# Minibinder substitutions against a Flavobacteriaceae YCII-related domain-containing protein

Target sequence: MFIINFNFVKPIEEVNRFTEDHRNYISEQYNTGKFIIGGPKSPRTGGIVIANCDSKEEVYEILDKDPLIQKEVAEYSIIEFTPVMSTTDLNHYHQ

Starting minibinder, 82 residues: SRELIRRAIEEVVAEADGLGAEEFAERAERLLERIARESGDPAIRESAERLLRIVKMIMRMPGYSPEEAKRDIAEALRRVVQ

Backbone model:
């Protein structure tokens, strides 16, 4: 599994120009089950997503199509981890 | 051809241990740019263009070690003709 850490690299006014397209794209990734949970950081300097992708390469490919990444208003980092503990409703992700 | 591209990729990947991350990324980008410009296969051109963007993003990721960056770039190169 992966933690995706988004950081805005432009003023929020410029980021907001692409927010609707970004939300539509991200919503699709939750609908397919590639993204599990996520949201904006506090303060809103970016966002966090927990992803259940098959490989890090899949994460890169999904993120390449994100409007915020394509318009260069955000950057990201990726941390891979092995899920071994969770609440009961998430136990099917355990390795 | 795909086989010539695979050989060129493996030659570049083999250079990783002798290069810093920035130098290896530049080498990878030059190869991907050439493939995107010169391949007769539209699918390979699109793949090279996508992977070129990914390589550039890898080099901008905060907190990434040179070793992590080179590993991810090498894996990206291997995917061009998959």

## The site

The target site combines helical residues (Lys56, Glu57, Tyr60, Glu61, Asp64, Ile69, Gln70), a strand from Glu75 to Ile78, and loop residues Ser55 and Glu72. All structures and binding changes here are computed, and none has been checked by experiment.

Each candidate carries substitutions in the baseline, the best design so far. The first baseline is the starting minibinder, which cannot be placed reliably on the target. Below, residues belong to the binder unless marked as the target's.

## The loop and its flanking helices

Modeling suggests that with p.Met61Gln the binder gains affinity. The complex now has a defined pose, in which Gln61, in the loop between helices 3 and 4, rests on target Tyr60 and hydrogen-bonds to the backbone of target Tyr76 and Ile78. Methionine lacks the amide for these bonds, which may explain the gain. This becomes the baseline.

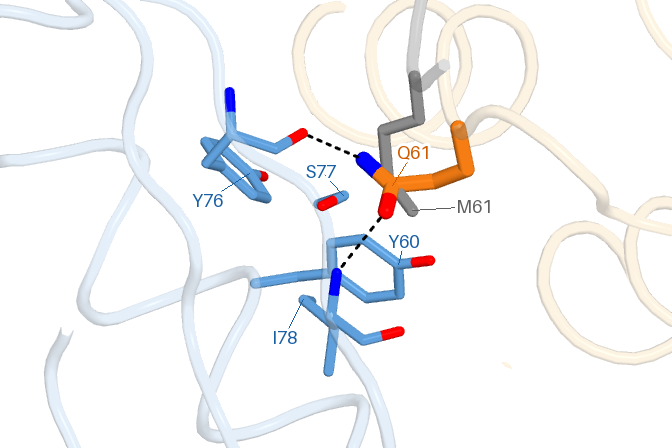
Binder p.Met61Gln, with the old side chain in gray, the new one in orange, and target Tyr60, Tyr76, Ser77 and Ile78 in blue. Here and below, any dashes link polar atoms that lie close in one sampled model; the text follows the consensus of the predictions, so the two can differ.

For p.Met57Arg, the predicted call is better. On helix 3, Met57 lies against target Tyr76. Arginine keeps that contact, reaches target Ile69 and forms a salt bridge with target Asp64, apparently using both its long stem and its charged tip. Gln61 trades its bond to the target Tyr76 backbone for one to target Tyr60, Glu68 pairs with target Lys56, and Arg60 loses its bridge to target Glu75. Arg57 is kept.

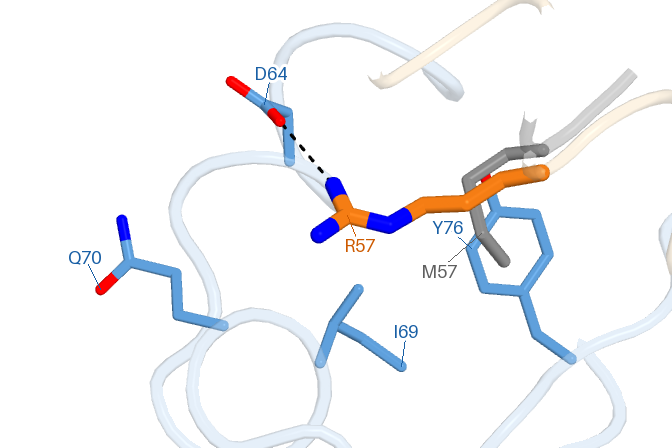
Binder p.Met57Arg beside target Asp64, Ile69, Gln70 and Tyr76.

When p.Ile54Arg/p.Glu68Tyr is introduced, predicted binding is greatly weakened. In the baseline, Ile54 on helix 3 nestles among target Tyr60, Glu61 and Asp64, while Glu68 on helix 4 pairs with target Lys56. The candidate has no reliable pose, and disturbed packing, the lost charge or both could be responsible.

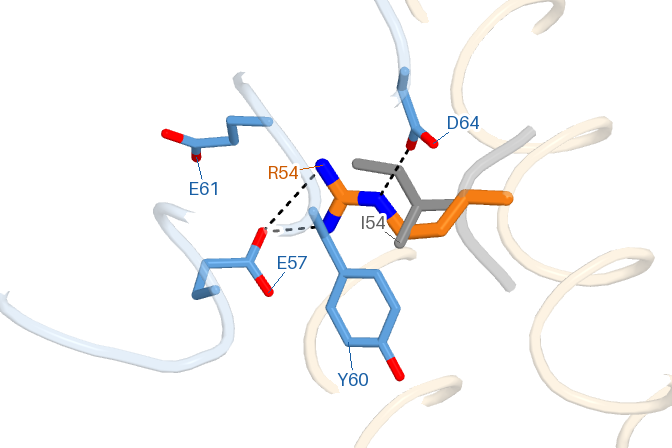
Binder p.Ile54Arg with target Glu57, Tyr60, Glu61 and Asp64.

With p.Arg57Gln, affinity is expected to decrease. Glutamine still meets target Tyr76 but gives up the bridge to target Asp64 and the contact with target Ile69, and Glu68 parts from target Lys56. Both neutral residues, methionine and glutamine, trail arginine, suggesting that charge and reach matter here.

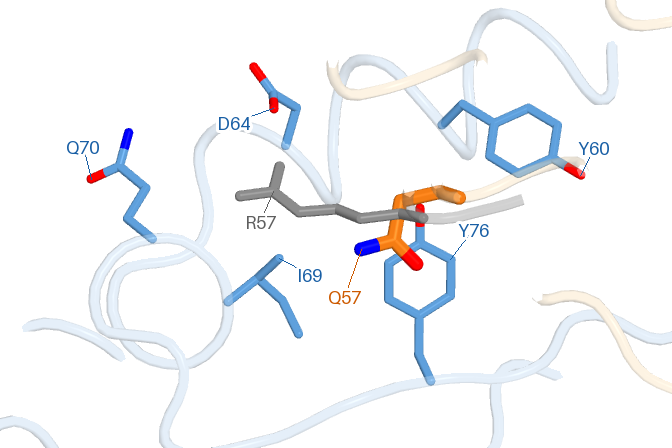
Binder p.Arg57Gln near target Asp64, Ile69 and Tyr76.

Modeling suggests that p.Glu75Gly/p.Ala76Ile, both on helix 4, raises affinity. Glu75 holds a negative charge against target Glu57, whereas glycine only grazes that residue. Ala76 has no consistent partner, but isoleucine reaches target Glu57 and Tyr60. Arg50 also gains a bridge to target Glu61. Reduced repulsion and added packing may both help, and the pair is carried forward.

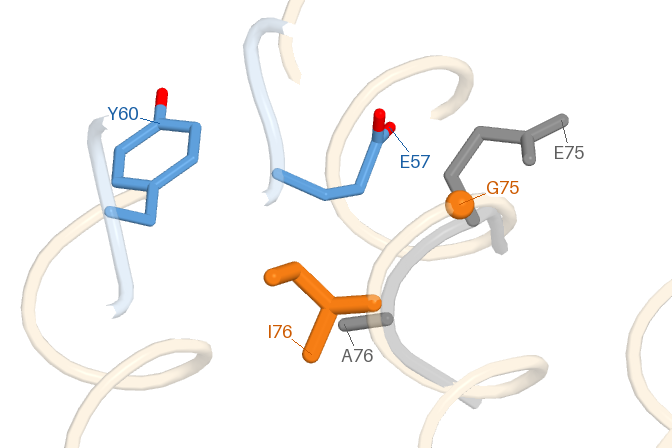
Binder p.Glu75Gly/p.Ala76Ile opposite target Glu57 and Tyr60.

## Around target Tyr60 and the strand

The computed call on p.Gln61Lys is far worse. Gln61 hydrogen-bonds to target Tyr60 and the target Ile78 backbone while lying against target Tyr76 and Ser77. Lysine merely brushes the two tyrosines, and Arg57 slips off target Tyr76. An amide both donates and accepts hydrogen bonds, so lysine's charged, donor-only tip is probably a poor replacement.

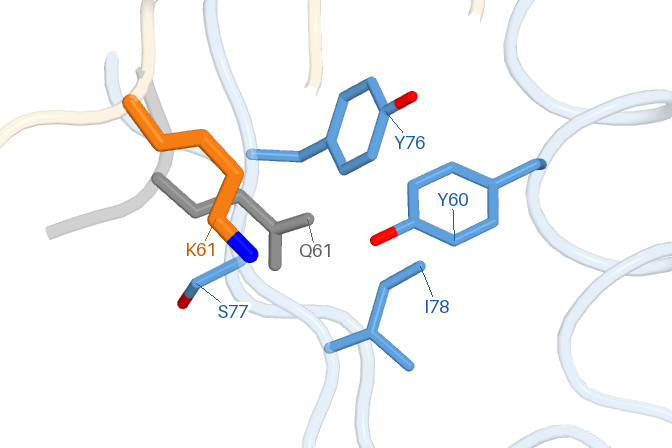
Binder p.Gln61Lys with target Tyr60, Tyr76, Ser77 and Ile78.

When p.Arg57Met/p.Pro62Arg is introduced, modeled binding is much weaker. Methionine retains only target Tyr76, losing target Ile69 and the bridge to target Asp64. Loop position 62 skims the target strand as either proline or arginine. The lost bridge fits the earlier results at 57, though removing a rigid proline may add to the cost.

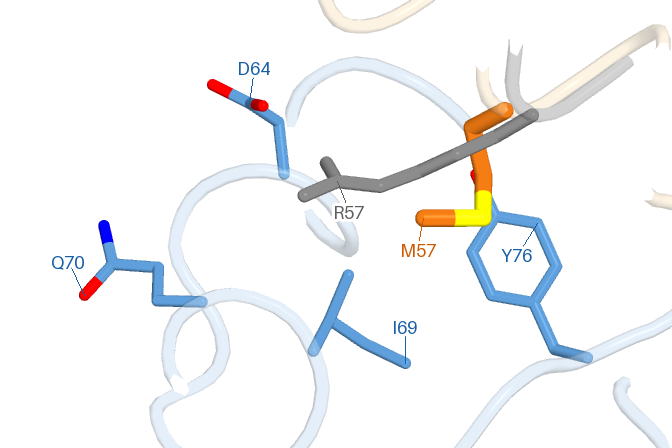
Binder p.Arg57Met facing target Asp64, Ile69, Gln70 and Tyr76.

With p.Ile54Met/p.Gly75Tyr, affinity is expected to fall sharply. Flexible methionine replaces the branched side chain seated on target Tyr60, Glu61 and Asp64, and a large ring replaces the glycine beside target Glu57. No dependable pose remains, so contacts cannot show which change does the harm.

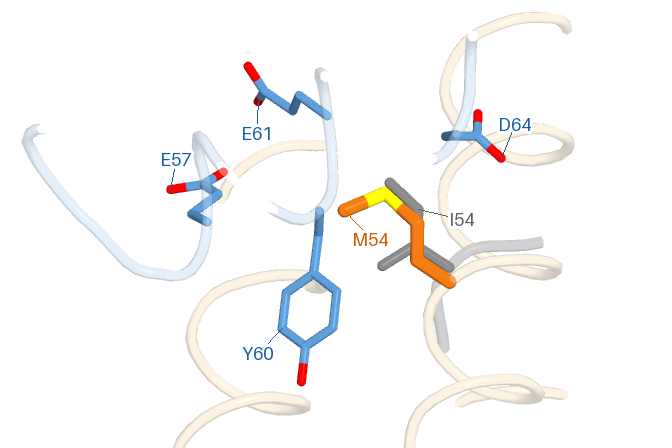
Binder p.Ile54Met with target Glu57, Tyr60, Glu61 and Asp64.

Modeling suggests that p.Gln61Met costs the binder affinity. Methionine lies against target Tyr60, Tyr76 and Ser77 but makes neither of glutamine's hydrogen bonds. The retained packing may be why the penalty is milder than for lysine.

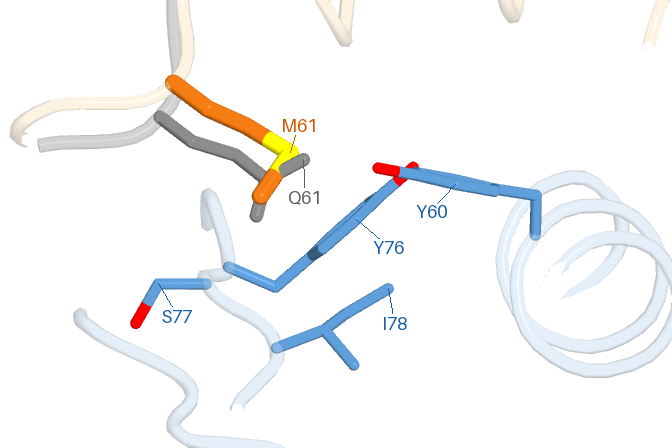
Binder p.Gln61Met beside target Tyr60, Tyr76, Ser77 and Ile78.

## The target's helical face

For p.Ile54Tyr/p.Asp72Leu, the predicted call is far worse. Asp72 on helix 4 sits against target Lys56 and Tyr60, forming a salt bridge with the first and a hydrogen bond with the second. Leucine can make neither bond, and tyrosine may be too bulky for the space Ile54 fills. The candidate cannot be placed with confidence.

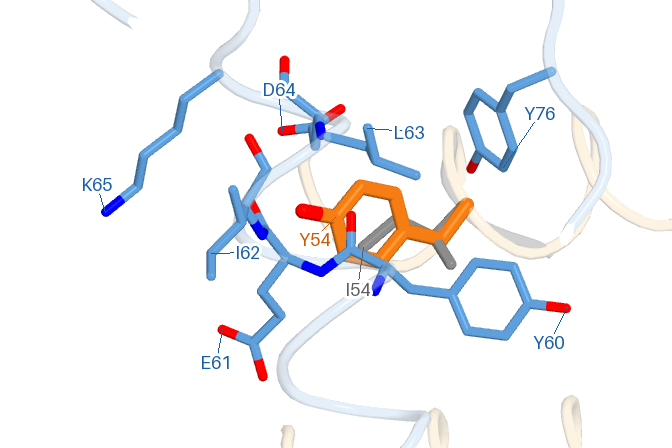
Binder p.Ile54Tyr, laid onto the baseline's pose, among target Tyr60, Glu61, Asp64, Lys65 and Tyr76.

When p.Asp72Ile is introduced alone, predicted binding is severely weakened. Again there is no trustworthy pose. Replacing this aspartate with a hydrophobic residue is enough to upset the modeled interface, probably because target Lys56 and Tyr60 lose a shared polar partner.

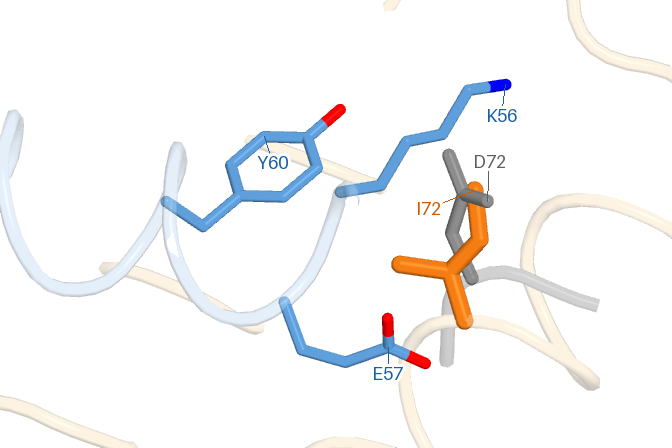
Binder p.Asp72Ile with target Lys56, Glu57 and Tyr60.

With p.Arg50His/p.Arg79Asn, affinity is expected to drop steeply. Arg50 on helix 3 and Arg79 on helix 4 both form salt bridges with target Glu61, and Arg79 also leans on target Glu57. His50 instead touches target Glu61, Asp64 and Lys65, hydrogen-bonding to the aspartate, while Asn79 hydrogen-bonds to target Glu61. Largely neutral groups seem unable to stand in for the pair of positive charges on this acidic surface.

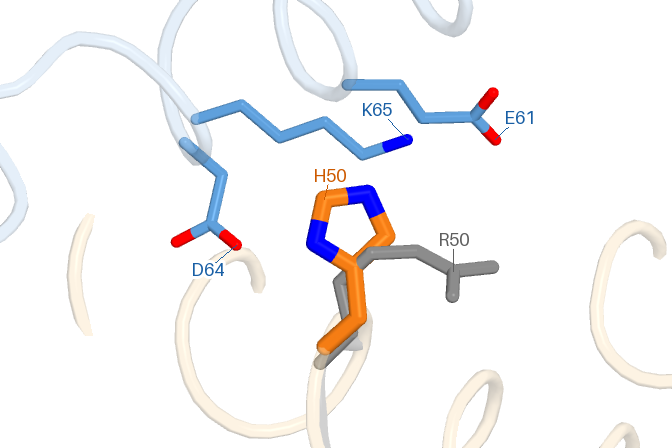
Binder p.Arg50His near target Glu61, Asp64 and Lys65.

Modeling suggests that with p.Tyr64Met the binder gains affinity. The loop tyrosine has no lasting contact with the target, and methionine only just reaches target Tyr60, so the contacts do little to explain the result. Met64 joins the baseline.

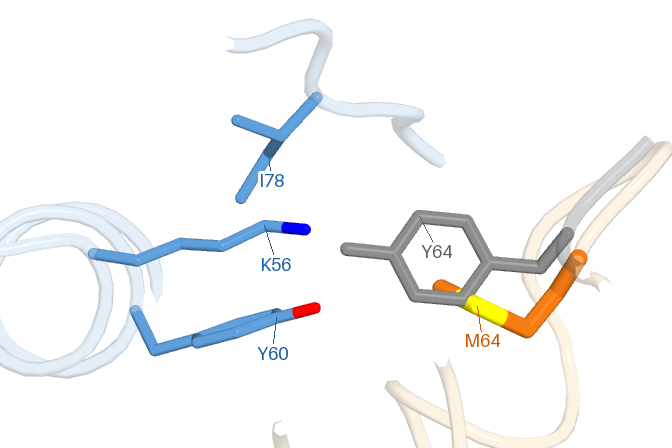
Binder p.Tyr64Met with target Lys56, Tyr60 and Ile78.

The computed call on p.Ile54Leu/p.Ile76Trp is far worse. Leu54 keeps target Tyr60 but loses target Glu61 and Asp64. Trp76 stays on target Glu57 while exchanging target Tyr60 for target Glu61. Arg50 moves its bridge from target Glu61 to target Asp64, which loses its bridge with Arg53. Altered hydrophobic shapes appear to disturb the neighboring charge pairs, though the two substitutions cannot be separated.

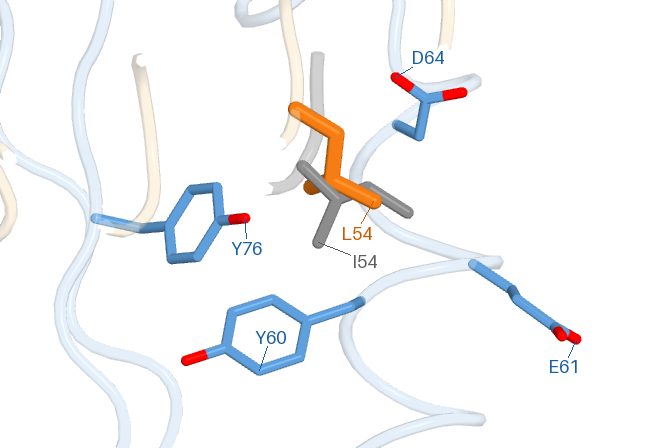
Binder p.Ile54Leu beside target Tyr60, Glu61, Asp64 and Tyr76.

## The strand and the interface rim

When p.Gln61Met is introduced into the baseline that now carries Met64, predicted binding is weakened. As before, methionine preserves packing but forfeits the hydrogen bonds to target Tyr60 and Ile78. Arg71 no longer sits near the like charge of target Lys56, but any relief seems too small to compensate.

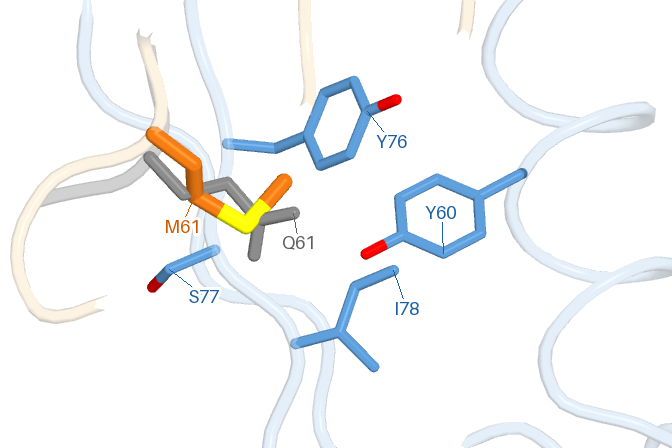
Binder p.Gln61Met with target Tyr60, Tyr76, Ser77 and Ile78.

With p.Leu51Ile/p.Ser65Asp, affinity is expected to increase. Leu51 on helix 3 grazes target Glu61, whereas Ile51 has no persistent contact, and loop position 65 has none before or after. Arg71 is no longer close to target Lys56, which may ease repulsion, but Ile76 loses its packing against target Tyr60, as does Arg79 against target Glu61. The contacts offer no clear explanation. Both substitutions are kept.

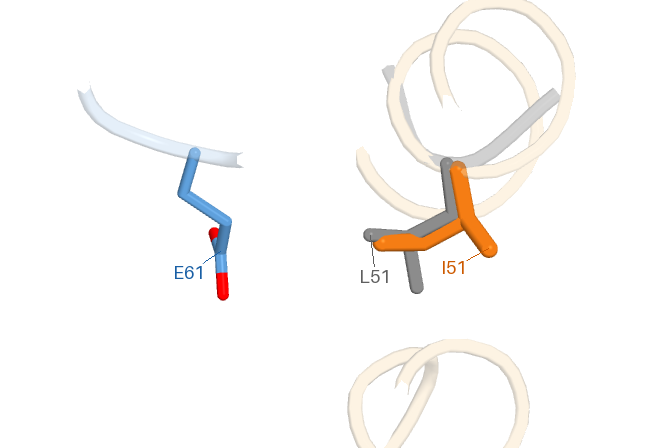
Binder p.Leu51Ile near target Glu61.

Modeling suggests that p.Arg57His/p.Gln61Met causes a large loss of affinity. The shorter histidine retains target Tyr76 but loses target Ile69 and the bridge to target Asp64. Met61 touches target Tyr60 and Ser77 without hydrogen bonding. Both changes remove polar contacts that earlier candidates favor, so both plausibly contribute.

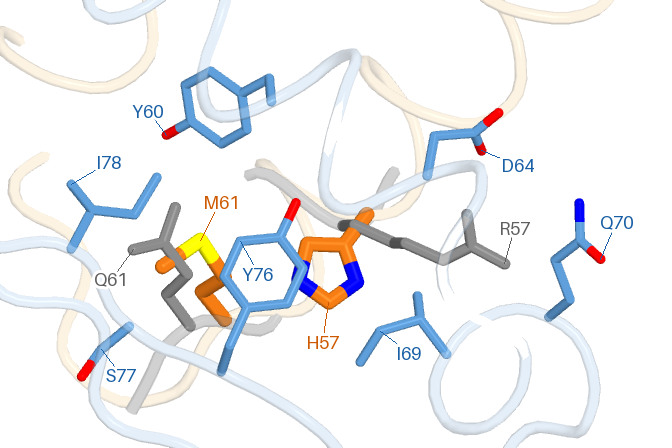
Binder p.Arg57His/p.Gln61Met with target Tyr60, Asp64, Ile69, Tyr76, Ser77 and Ile78.

## The whole interface

The best design carries p.Leu51Ile/p.Met57Arg/p.Met61Gln/p.Tyr64Met/p.Ser65Asp/p.Glu75Gly/p.Ala76Ile. It has a confidently modeled interface and is predicted to bind far better than the start.

Its sequence: SRELIRRAIEEVVAEADGLGAEEFAERAERLLERIARESGDPAIRESAERILRIVKRIMRQPGMDPEEAKRDIAGILRRVVQ

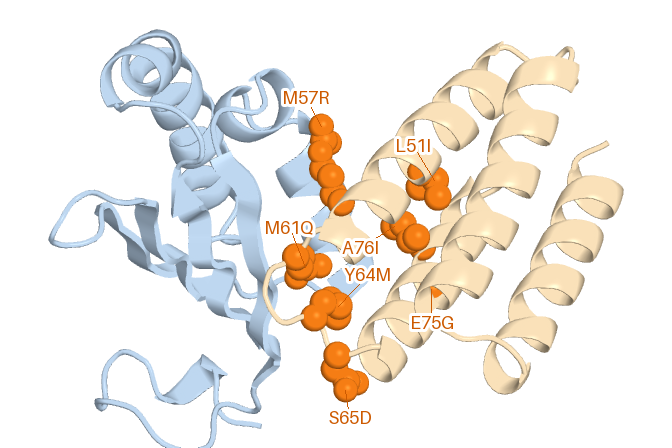
The final complex, with the target in pale blue, the binder in pale orange, and side chains that differ from the start as orange spheres.

The predictions favor positive charge facing the target's acidic helical surface, with Arg50 and Arg79 at target Glu61, and Arg53 and Arg57 at target Asp64. Target Lys56 takes acidic partners, Glu68 and Asp72. Single substitutions give the firmest support to a long cation at 57, an amide at 61 that bonds to the target's strand backbone, and a carboxylate at 72 that serves both target Lys56 and Tyr60.

Branched hydrophobic residues supply packing, with Ile54 and Ile58 against target Tyr60 and Ile76 against target Glu57. Every candidate that replaces Ile54 is predicted to be far worse, although each carries a second change. The predictions disfavor neutralizing the salt-bridging residues or placing lysine or methionine at 61. More tentatively, they argue against an acid at 75 and large aromatic rings at 54, 75 or 76.